Mutating a helical minibinder against a Bet v I/Major latex protein domain

The site on this Bet v I/Major latex protein domain-containing protein, from Mesangiospermae, poses a problem of mixed chemistry. Aromatic and aliphatic side chains lie among charged residues and loops with polar backbone groups. A binder must cover the oily surfaces without stranding polar groups away from water or a hydrogen-bond partner. Nothing here is measured: all structures and all changes in binding are model predictions.

Target sequence: MLGQLSHETEVKVGAGKAWELYGTLKLVLLAKQEFSHTICDVLEGDGGVGTVIKLNFGSLSYTEKYAKVDHERRVKETEAIEGGFLDMGLSLYRLRFEVIGKDEEESCVIKSTIEYEVADGASFDVSIISIKQLADMAEVAKKHLTASASAK

Starting binder, 68 residues: SKEEKREILRQAEKLLRELEESGFKDKEALEELRDVIREVRESEDPPPDLIWYAAFLIAVARHLAKNQ

Predicted structure:
């Protein structure tokens, strides 16, 4: 069973500035600063394809890998490769982050998407999967980006 | 919010009692649930990330209990 959730956040900065945050490890650094109940460790990589991040929520942990970082289209995809919801019955847990906007505009949309698949025969309550943390991340990012733009 | 605080505490405290009475064996999950209940209770107006974290721990613990 395949499922998808998404959230869009409008930000009054150019898409390039938003992508500097979302398309690099700067997003991880901001998340570490702003969310006290999520521990993020970069295990491999510098933010490009193949970067591996370990995430902890109390005793629940999972590892994700950056499967796609497309700087031209401003799309990043991460995939869970170990732990977390995979241990609870998912066969797929993928995040997609998109920055949508024209370079000449001082406005863009941050779109966050969760794609998931429940493994055949697994009993997984999909209501556990929530877009809220990614939506909250986008609001934190919006605040950070607009404050940075003003300081310039 | 205060309303979110009351509701999340009601759910978490009820779940904790049920798990303790049923002999739920994941002691780390129990300890995490106790810790988040304390943190939420001590916060007059819990921020959104704490409410999310509490709801997440409740959901995970329910899932683990159902499959134990």
């Amino acid at each position: 069973m395949l499922g998808q959730l998404s959230h869009e956040t409008e930000v009054k900065v150019g898409a390039g500035k938003a992508w500097e945050l979302y398309g690099t490890l700067k997003l991880v650094l901001l998340a570490k600063q702003e969310f006290s109940h999520t521990i993020c460790d970069v295990l491999e990589g510098d933010g490009g394809v193949g970067t591996v991040i370990k995430l902890n929520f109390g005793s629940l942990s999972y590892t994700e890998k950056y499967a796609k970082v497309d700087h031209e289209r401003r799309v990043k995809e991460t995939e869970a490769i170990e732990g977390g919801f995979l241990d609870m019955g998912l066969s797929l847990y993928r995040l997609r982050f998109e920055v949508i906007g024209k370079d000449e505009e001082e406005s863009c949309v941050i779109k966050s998407t969760i794609e998931y698949e429940v493994a055949d025969g697994a009993s997984f309550d999909v209501s556990i999967i929530s877009i809220k943390q990614l939506a909250d991340m986008a609001e934190v990012a919006k605040k950070h980006l607009t404050a940075s733009a003003s300081a310039k | 919010s205060k309303e979110e605080k009351r509701e999340i505490l009601r759910q978490a405290e009820k779940l904790l009692r049920e798990l303790e009475e049923s002999g739920f064996k994941d002691k780390e999950a129990l300890e995490e649930l106790r810790d988040v209940i304390r943190e939420v209770r001590e916060s007059e107006d819990p921020p959104p990330d704490l409410i999310w974290y509490a709801a997440f721990l409740i959901a995970v613990a329910r899932h683990l209990a159902k499959n134990q």

In the starting model, the binder's third helix runs along target F35, H37, F57, L60, F85, M88, I128 and Q133, while its second helix hydrogen-bonds to target H37 and S59. Mutations always refer to the binder. Each variant is made from, and compared with, the current lead, which is initially the starting design.

Variant 1. L50R and W52F change two residues of the third helix, where L50 rests against target H37 and W52 against target F57 and Q133. Predicted affinity is lower, and the starting design remains the current lead. The model cannot place this variant reliably on the target. Adding a charge at a packing position or shrinking the aromatic ring could each be responsible.

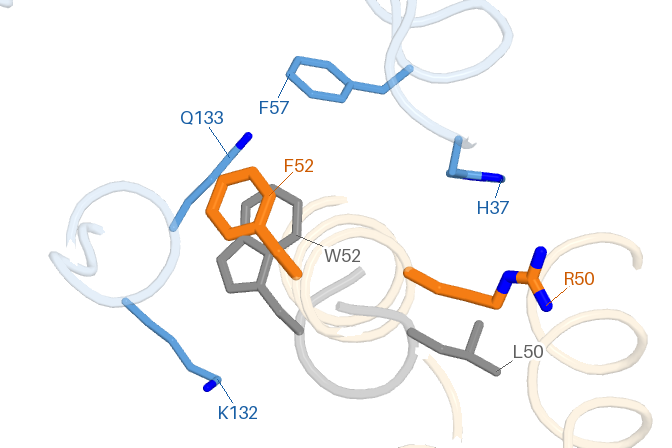
L50R and W52F are shown with target H37, F57, K132 and Q133, with old side chains in gray, new ones in orange and target residues in blue. Dashes in these pictures mark polar contacts in a single prediction; the text goes by what most predictions agree on, which may be fewer bonds.

Variant 2. Y53K replaces a third-helix tyrosine that lies against target H37 and F57. The result is a large predicted gain, and this variant becomes the current lead. The lysine only grazes target H37, F57 and G58. Binder W52, however, leaves target F57, meets target F35 and D136, and hydrogen-bonds to D136. The benefit may therefore be indirect, with the flexible lysine letting the neighboring tryptophan settle more favorably.

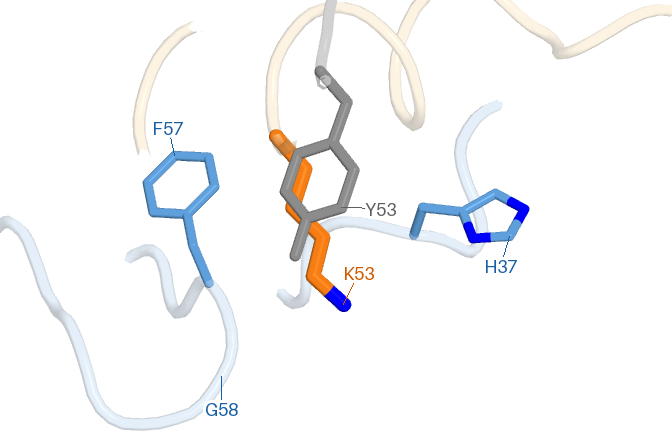
Y53K is shown with target H37, F57 and G58.

Variant 3. D49I is combined with W52Q. In the current lead, D49 contacts target F35 and H37 and hydrogen-bonds to the backbone of target S36 and H37, while W52 touches target F35, Q133 and D136. Predicted affinity is much lower, and no dependable binding arrangement emerges. Isoleucine cannot accept hydrogen bonds through its side chain and glutamine lacks the broad indole face, so either mutation could account for the loss.

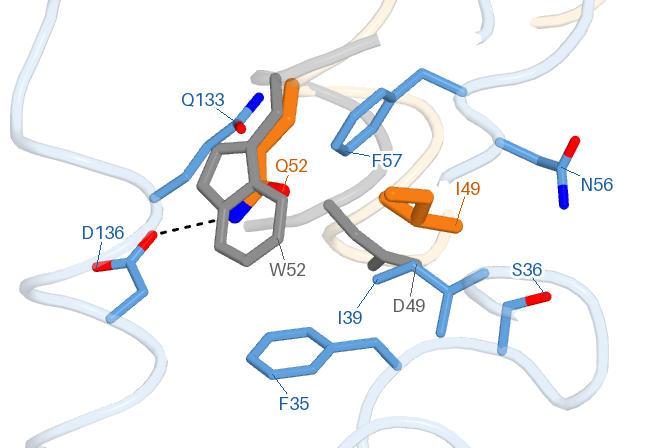
D49I and W52Q are shown with target residues including F35, S36, F57, Q133 and D136.

Variant 4. L50Y puts an aromatic ring in place of the leucine that contacts target H37. The mutation is expected to hurt binding. Tyrosine still lies against H37 and finds no additional partner. The contacts do not explain the loss, although the larger, stiffer side chain may fit less comfortably beside this loop.

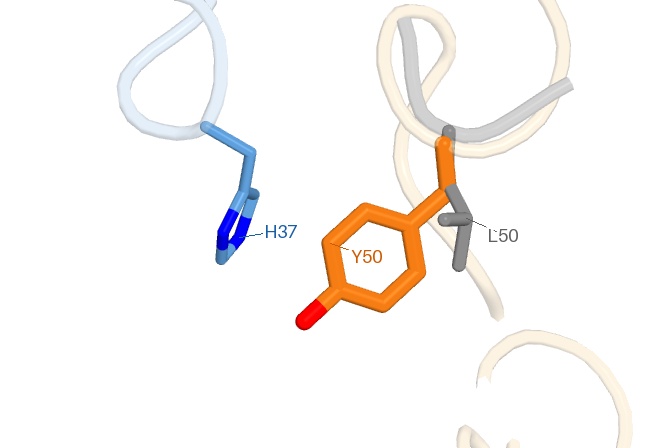
L50Y is shown with target H37.

Variant 5. W52S removes the indole that spans target F35, Q133 and D136 and hydrogen-bonds to D136. The model returns a predicted loss. Serine retains only Q133, and a new contact between binder V60 and target M88 does not compensate. This single mutation suggests that the tryptophan earns its place by offering both a wide nonpolar surface and an NH donor within reach of the aspartate.

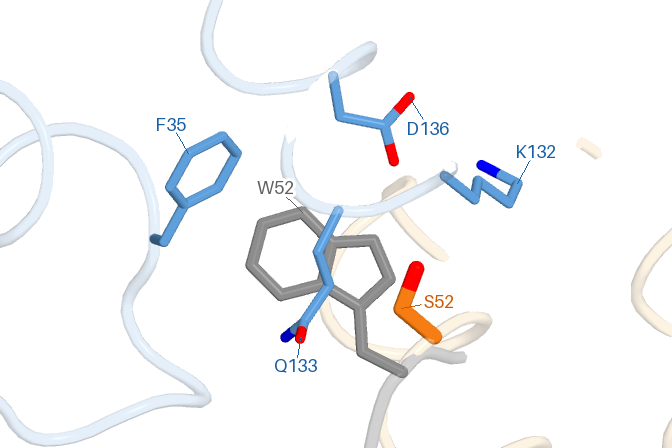
W52S is shown with target F35, K132, Q133 and D136.

Variant 6. E32Q neutralizes a second-helix glutamate that hydrogen-bonds to both the side chain and the backbone of target S59. Predicted affinity is essentially unchanged, so the current lead keeps E32. Glutamine preserves the bond to the serine side chain but not the one to the backbone. Neither that backbone bond nor the negative charge appears essential.

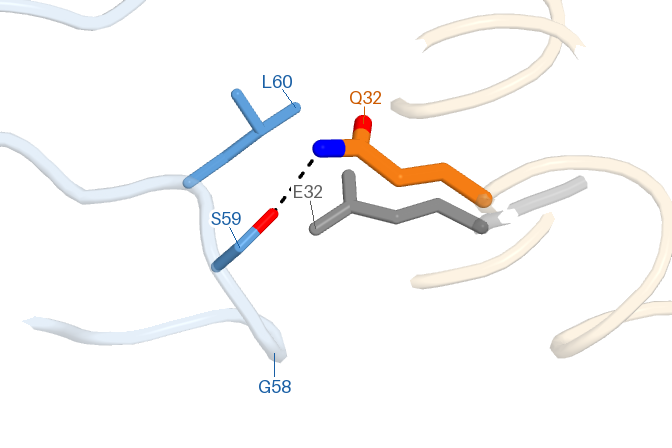
E32Q is shown with target G58, S59 and L60.

Variant 7. F56L alters the middle of the third helix, where phenylalanine sits among target F57, L60, G84 and F85. Predicted affinity is higher, and the current lead now carries Y53K and F56L. Leucine keeps target F57, L60 and F85 but no longer reaches G84, and binder L57 loses touch with target L60. Since contacts are lost rather than added, the likely reason is a better fit of the smaller, still hydrophobic side chain in this cluster.

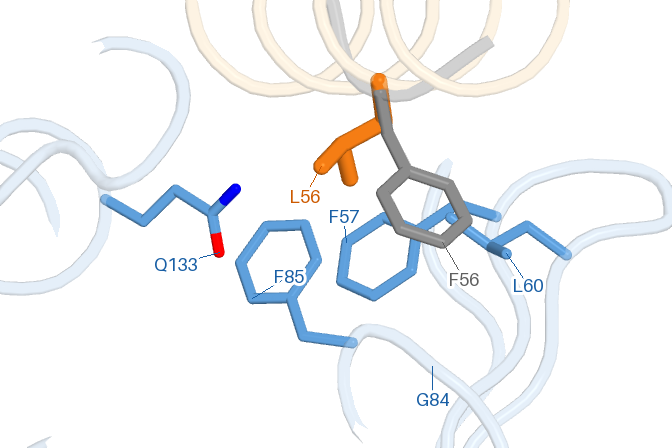
F56L is shown with target F57, L60, G84, F85 and Q133.

Variant 8. E32D shortens the acid that rests on target S59 and hydrogen-bonds to its side chain and backbone. The predicted effect is neutral, and the mutation is not retained. Aspartate reproduces the same interactions, while binder E28 gains contact with target S59 and binder V60 with target M88. Together with variant 6, this suggests that several polar side chains can serve at position 32.

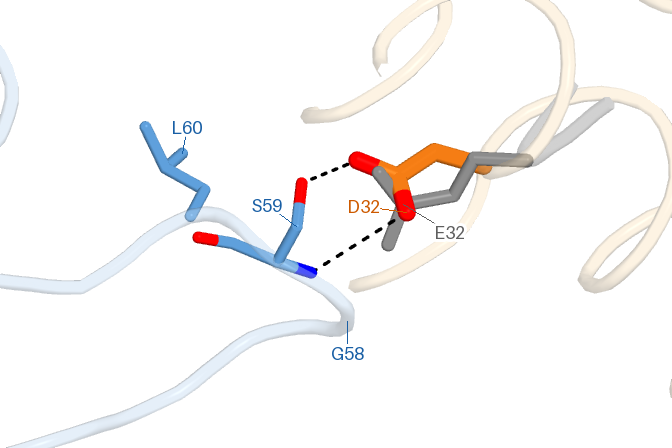
E32D is shown with target G58, S59 and L60.

Variant 9. H63I replaces the histidine near the end of the third helix, which leans on target M88. A predicted loss follows. Isoleucine also contacts M88, and binder V60 joins it there, so the contacts offer no clear cause. A more hydrophobic partner for the methionine is evidently not enough.

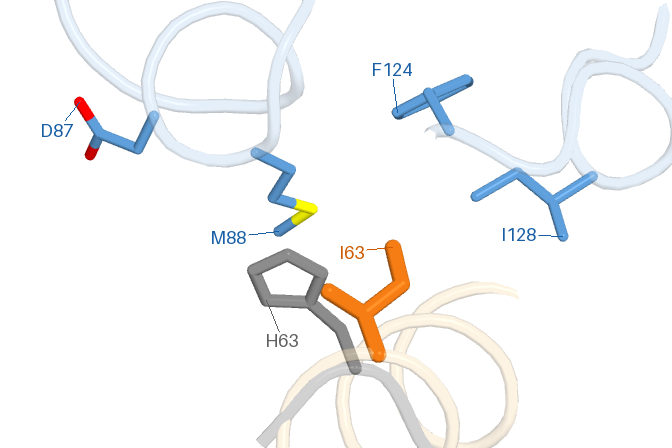
H63I is shown with target D87, M88, F124 and I128.

Variant 10. E32Q and L50R are made together, changing the glutamate bonded to target S59 and the leucine against target H37. The pair is expected to hurt binding severely, and the model finds no trustworthy complex. E32Q alone is neutral on the earlier lead, and L50R also appears in the poorly placed variant 1. A long, charged side chain beside target H37 is thus the likelier cause, although L50R is never tested alone.

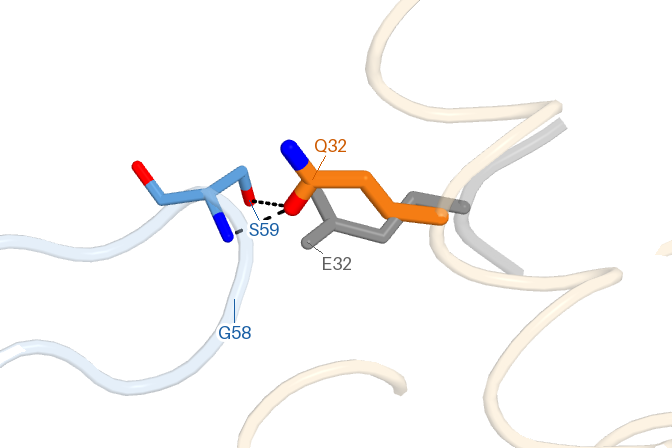
E32Q is shown with target G58 and S59.

Variant 11. E39S accompanies W52Y. Binder E39, on the second helix, now only brushes target H37, whereas W52 covers target F35, Q133 and D136. Predicted affinity is lower. S39 has no persistent partner on the target, and Y52 lies against target F57 and Q133, giving up F35 and the hydrogen bond to D136. Binder V60 again reaches target M88. Serine at position 52 forfeits the same interactions, which suggests that tyrosine cannot stand in for the indole, but E39S may also contribute.

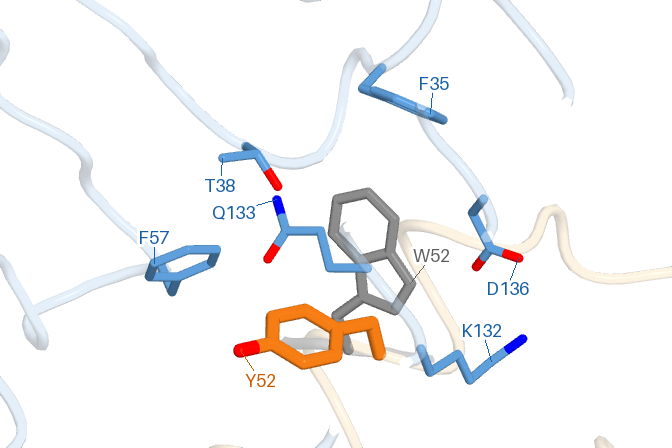
W52Y is shown with target F35, T38, F57, K132, Q133 and D136.

Variant 12. P48N and D49H alter the start of the third helix, where P48 touches target D136 and D49 bonds to the backbone of target S36 and H37. The predicted loss is large, and the binder's position on the target becomes uncertain. Proline may help fix the helix start, and a compact carboxylate is well suited to backbone NH groups. As in variant 3, removal of D49 coincides with a large predicted loss, but a second mutation prevents firm attribution.

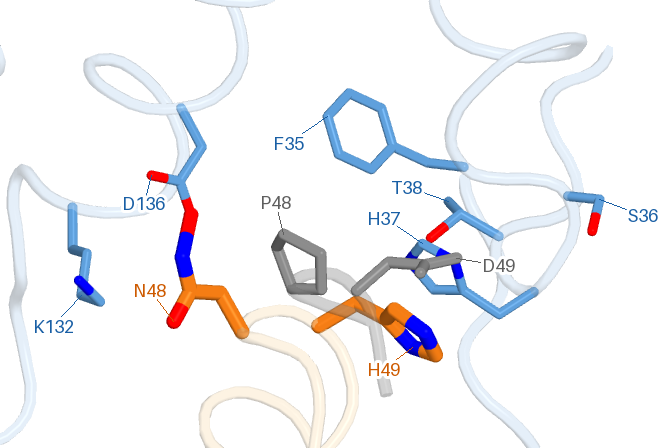
P48N and D49H are shown with target F35, S36, H37, T38, K132 and D136.

Variant 13. K53Q exchanges the lysine that skims target H37, F57 and G58 for a neutral amide. The change is expected to hurt binding. Glutamine settles against target F57 and G58, and binder W52 regains target F57, but binder E32 loses its packing and its backbone hydrogen bond at target S59. Variant 6 tolerates the loss of that bond, so these shifts do not fully explain the result.

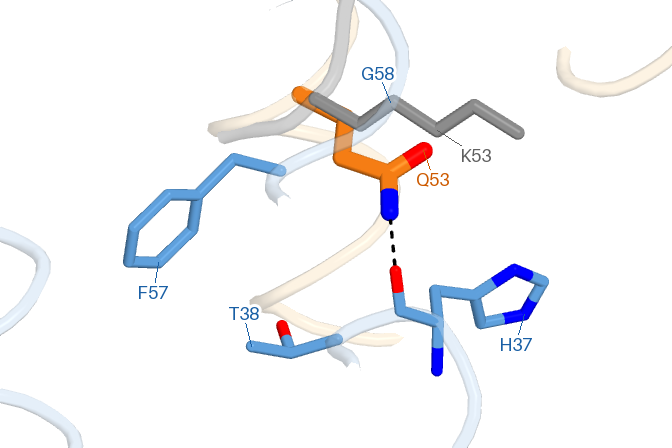
K53Q is shown with target H37, T38, F57 and G58.

Variant 14. E39L is paired with K53W. Both original residues make only glancing contact, E39 with target H37 and K53 with target H37, F57 and G58. The pair is expected to help binding, and both mutations join F56L in the current lead. L39 has no lasting target contact, while W53 lies against all three target residues and hydrogen-bonds to the backbone of F57. Binder P48 gains target F35, and binder L57 takes over from L56 at target L60. The indole plausibly supplies a backbone bond that the starting tyrosine does not make, though its contribution cannot be separated from that of E39L.

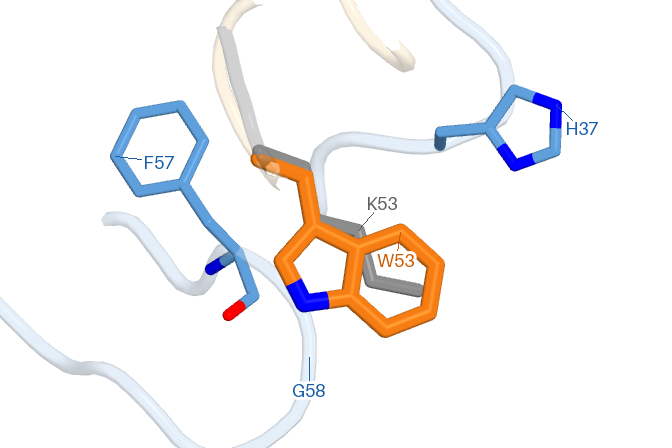
K53W is shown with target H37, F57 and G58.

Variant 15. L56T places a small polar residue where leucine contacts target F57 and F85. Predicted affinity is lower. Threonine touches target F57 and L60 but misses F85, and binder W53 loses its hydrogen bond to the target F57 backbone. With variant 7, this points to a preferred size and character at position 56: phenylalanine may be too bulky, and threonine too short and polar.

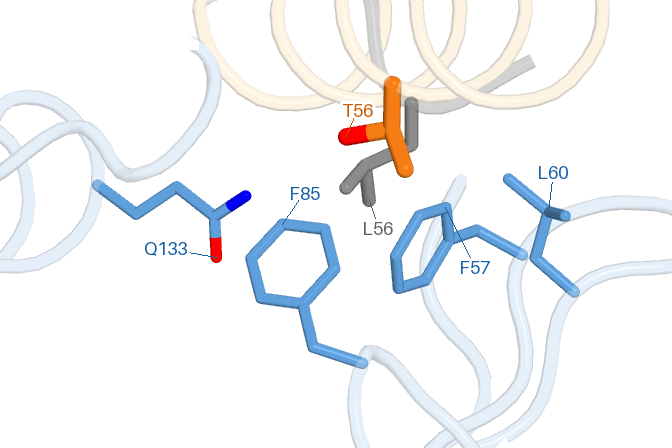
L56T is shown with target F57, L60, F85 and Q133.

Variant 16. E4Y is combined with W53I. Binder E4, on the first helix, forms a salt bridge with target K132, and W53 covers target H37, F57 and G58 while bonding to the F57 backbone. The outcome is a large predicted loss. Y4 merely rests against K132, I53 keeps H37 and F57 without the hydrogen bond, and binder E32 no longer packs against target S59. Binder L56 gains target L60, and binder V60 and H63 form new interactions with target M88, but these do not compensate. Losing the salt bridge, the indole or both probably explains the result.

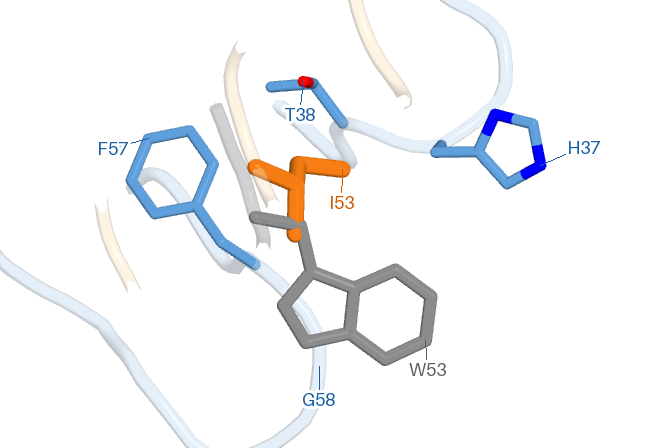
W53I is shown with target H37, T38, F57 and G58.

Variant 17. V40I enlarges a second-helix residue that has no stable contact with the target. Predicted affinity stays about level, and the current lead is unchanged. Isoleucine likewise stays clear of the target, consistent with a conservative change outside the interface.

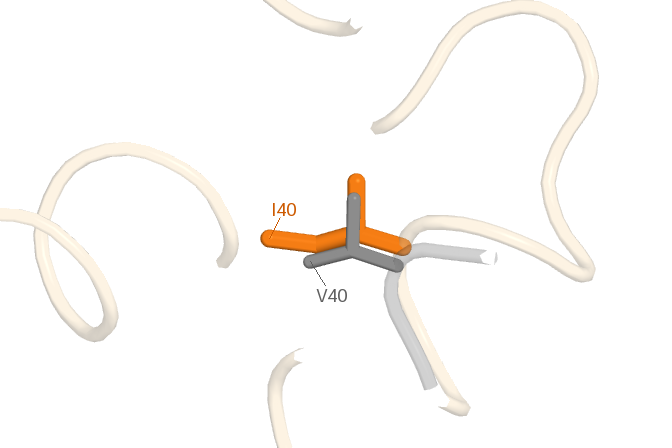
V40I is shown with no target residue close enough to be drawn.

Variant 18. V60I adds a methyl group to the third-helix valine that touches target L60. The model gives a predicted loss. Isoleucine keeps that contact, and binder D49 gains a hydrogen bond to target T38. The contacts do not account for the decline, though the extra bulk may crowd the target leucine.

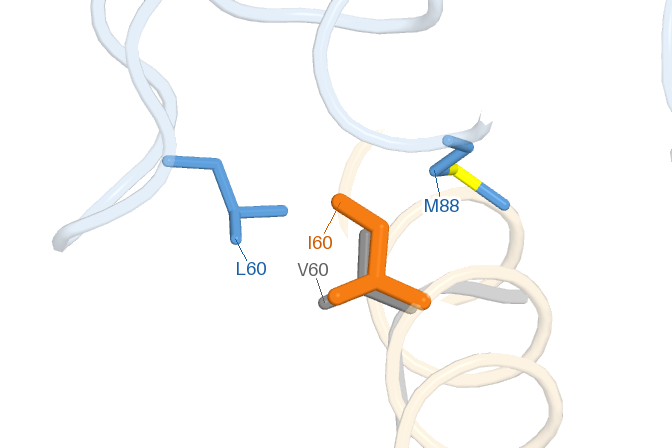
V60I is shown with target L60 and M88.

The best design overall is variant 14, which differs from the start by E39L, Y53W and F56L. Its predicted affinity is much higher than that of the starting design, and its interface is modelled with confidence.

Final binder sequence: SKEEKREILRQAEKLLRELEESGFKDKEALEELRDVIRLVRESEDPPPDLIWWAALLIAVARHLAKNQ

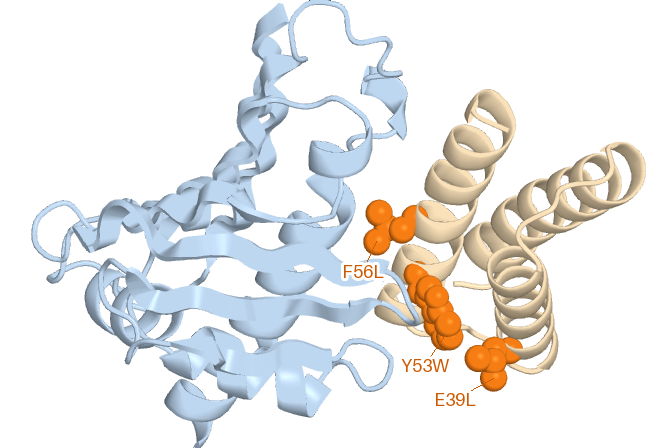
The whole final complex is shown with the target in pale blue, the binder in pale orange and the side chains that differ from the start as orange spheres.

The predictions favor a binder whose third helix combines nonpolar packing with well-placed hydrogen bonds. Binder P48 and D49 meet the target loop from F35 to T38, with the aspartate bonding to its backbone, and leucine at 50 covers target H37. Tryptophan at 52 spans target F35, F57, Q133 and D136. At 53, tryptophan bonded to the target F57 backbone is favored in combination with L39, and lysine is preferred to tyrosine or glutamine. Position 56 suits a medium-sized hydrophobic residue, leucine, against target F57 and F85. Binder L57 and V60 cover target L60, while binder A59 and H63 meet target I128 and M88. On the other helices, binder E4 pairs with target K132, and glutamate, aspartate or glutamine at 32 can serve target S59.

The predictions argue against tyrosine and probably arginine at binder position 50, serine and probably other replacements at 52, threonine at 56, and isoleucine at 60 or 63. Removing binder P48, D49, E4 or W53 also looks risky, although that evidence comes only from paired mutations.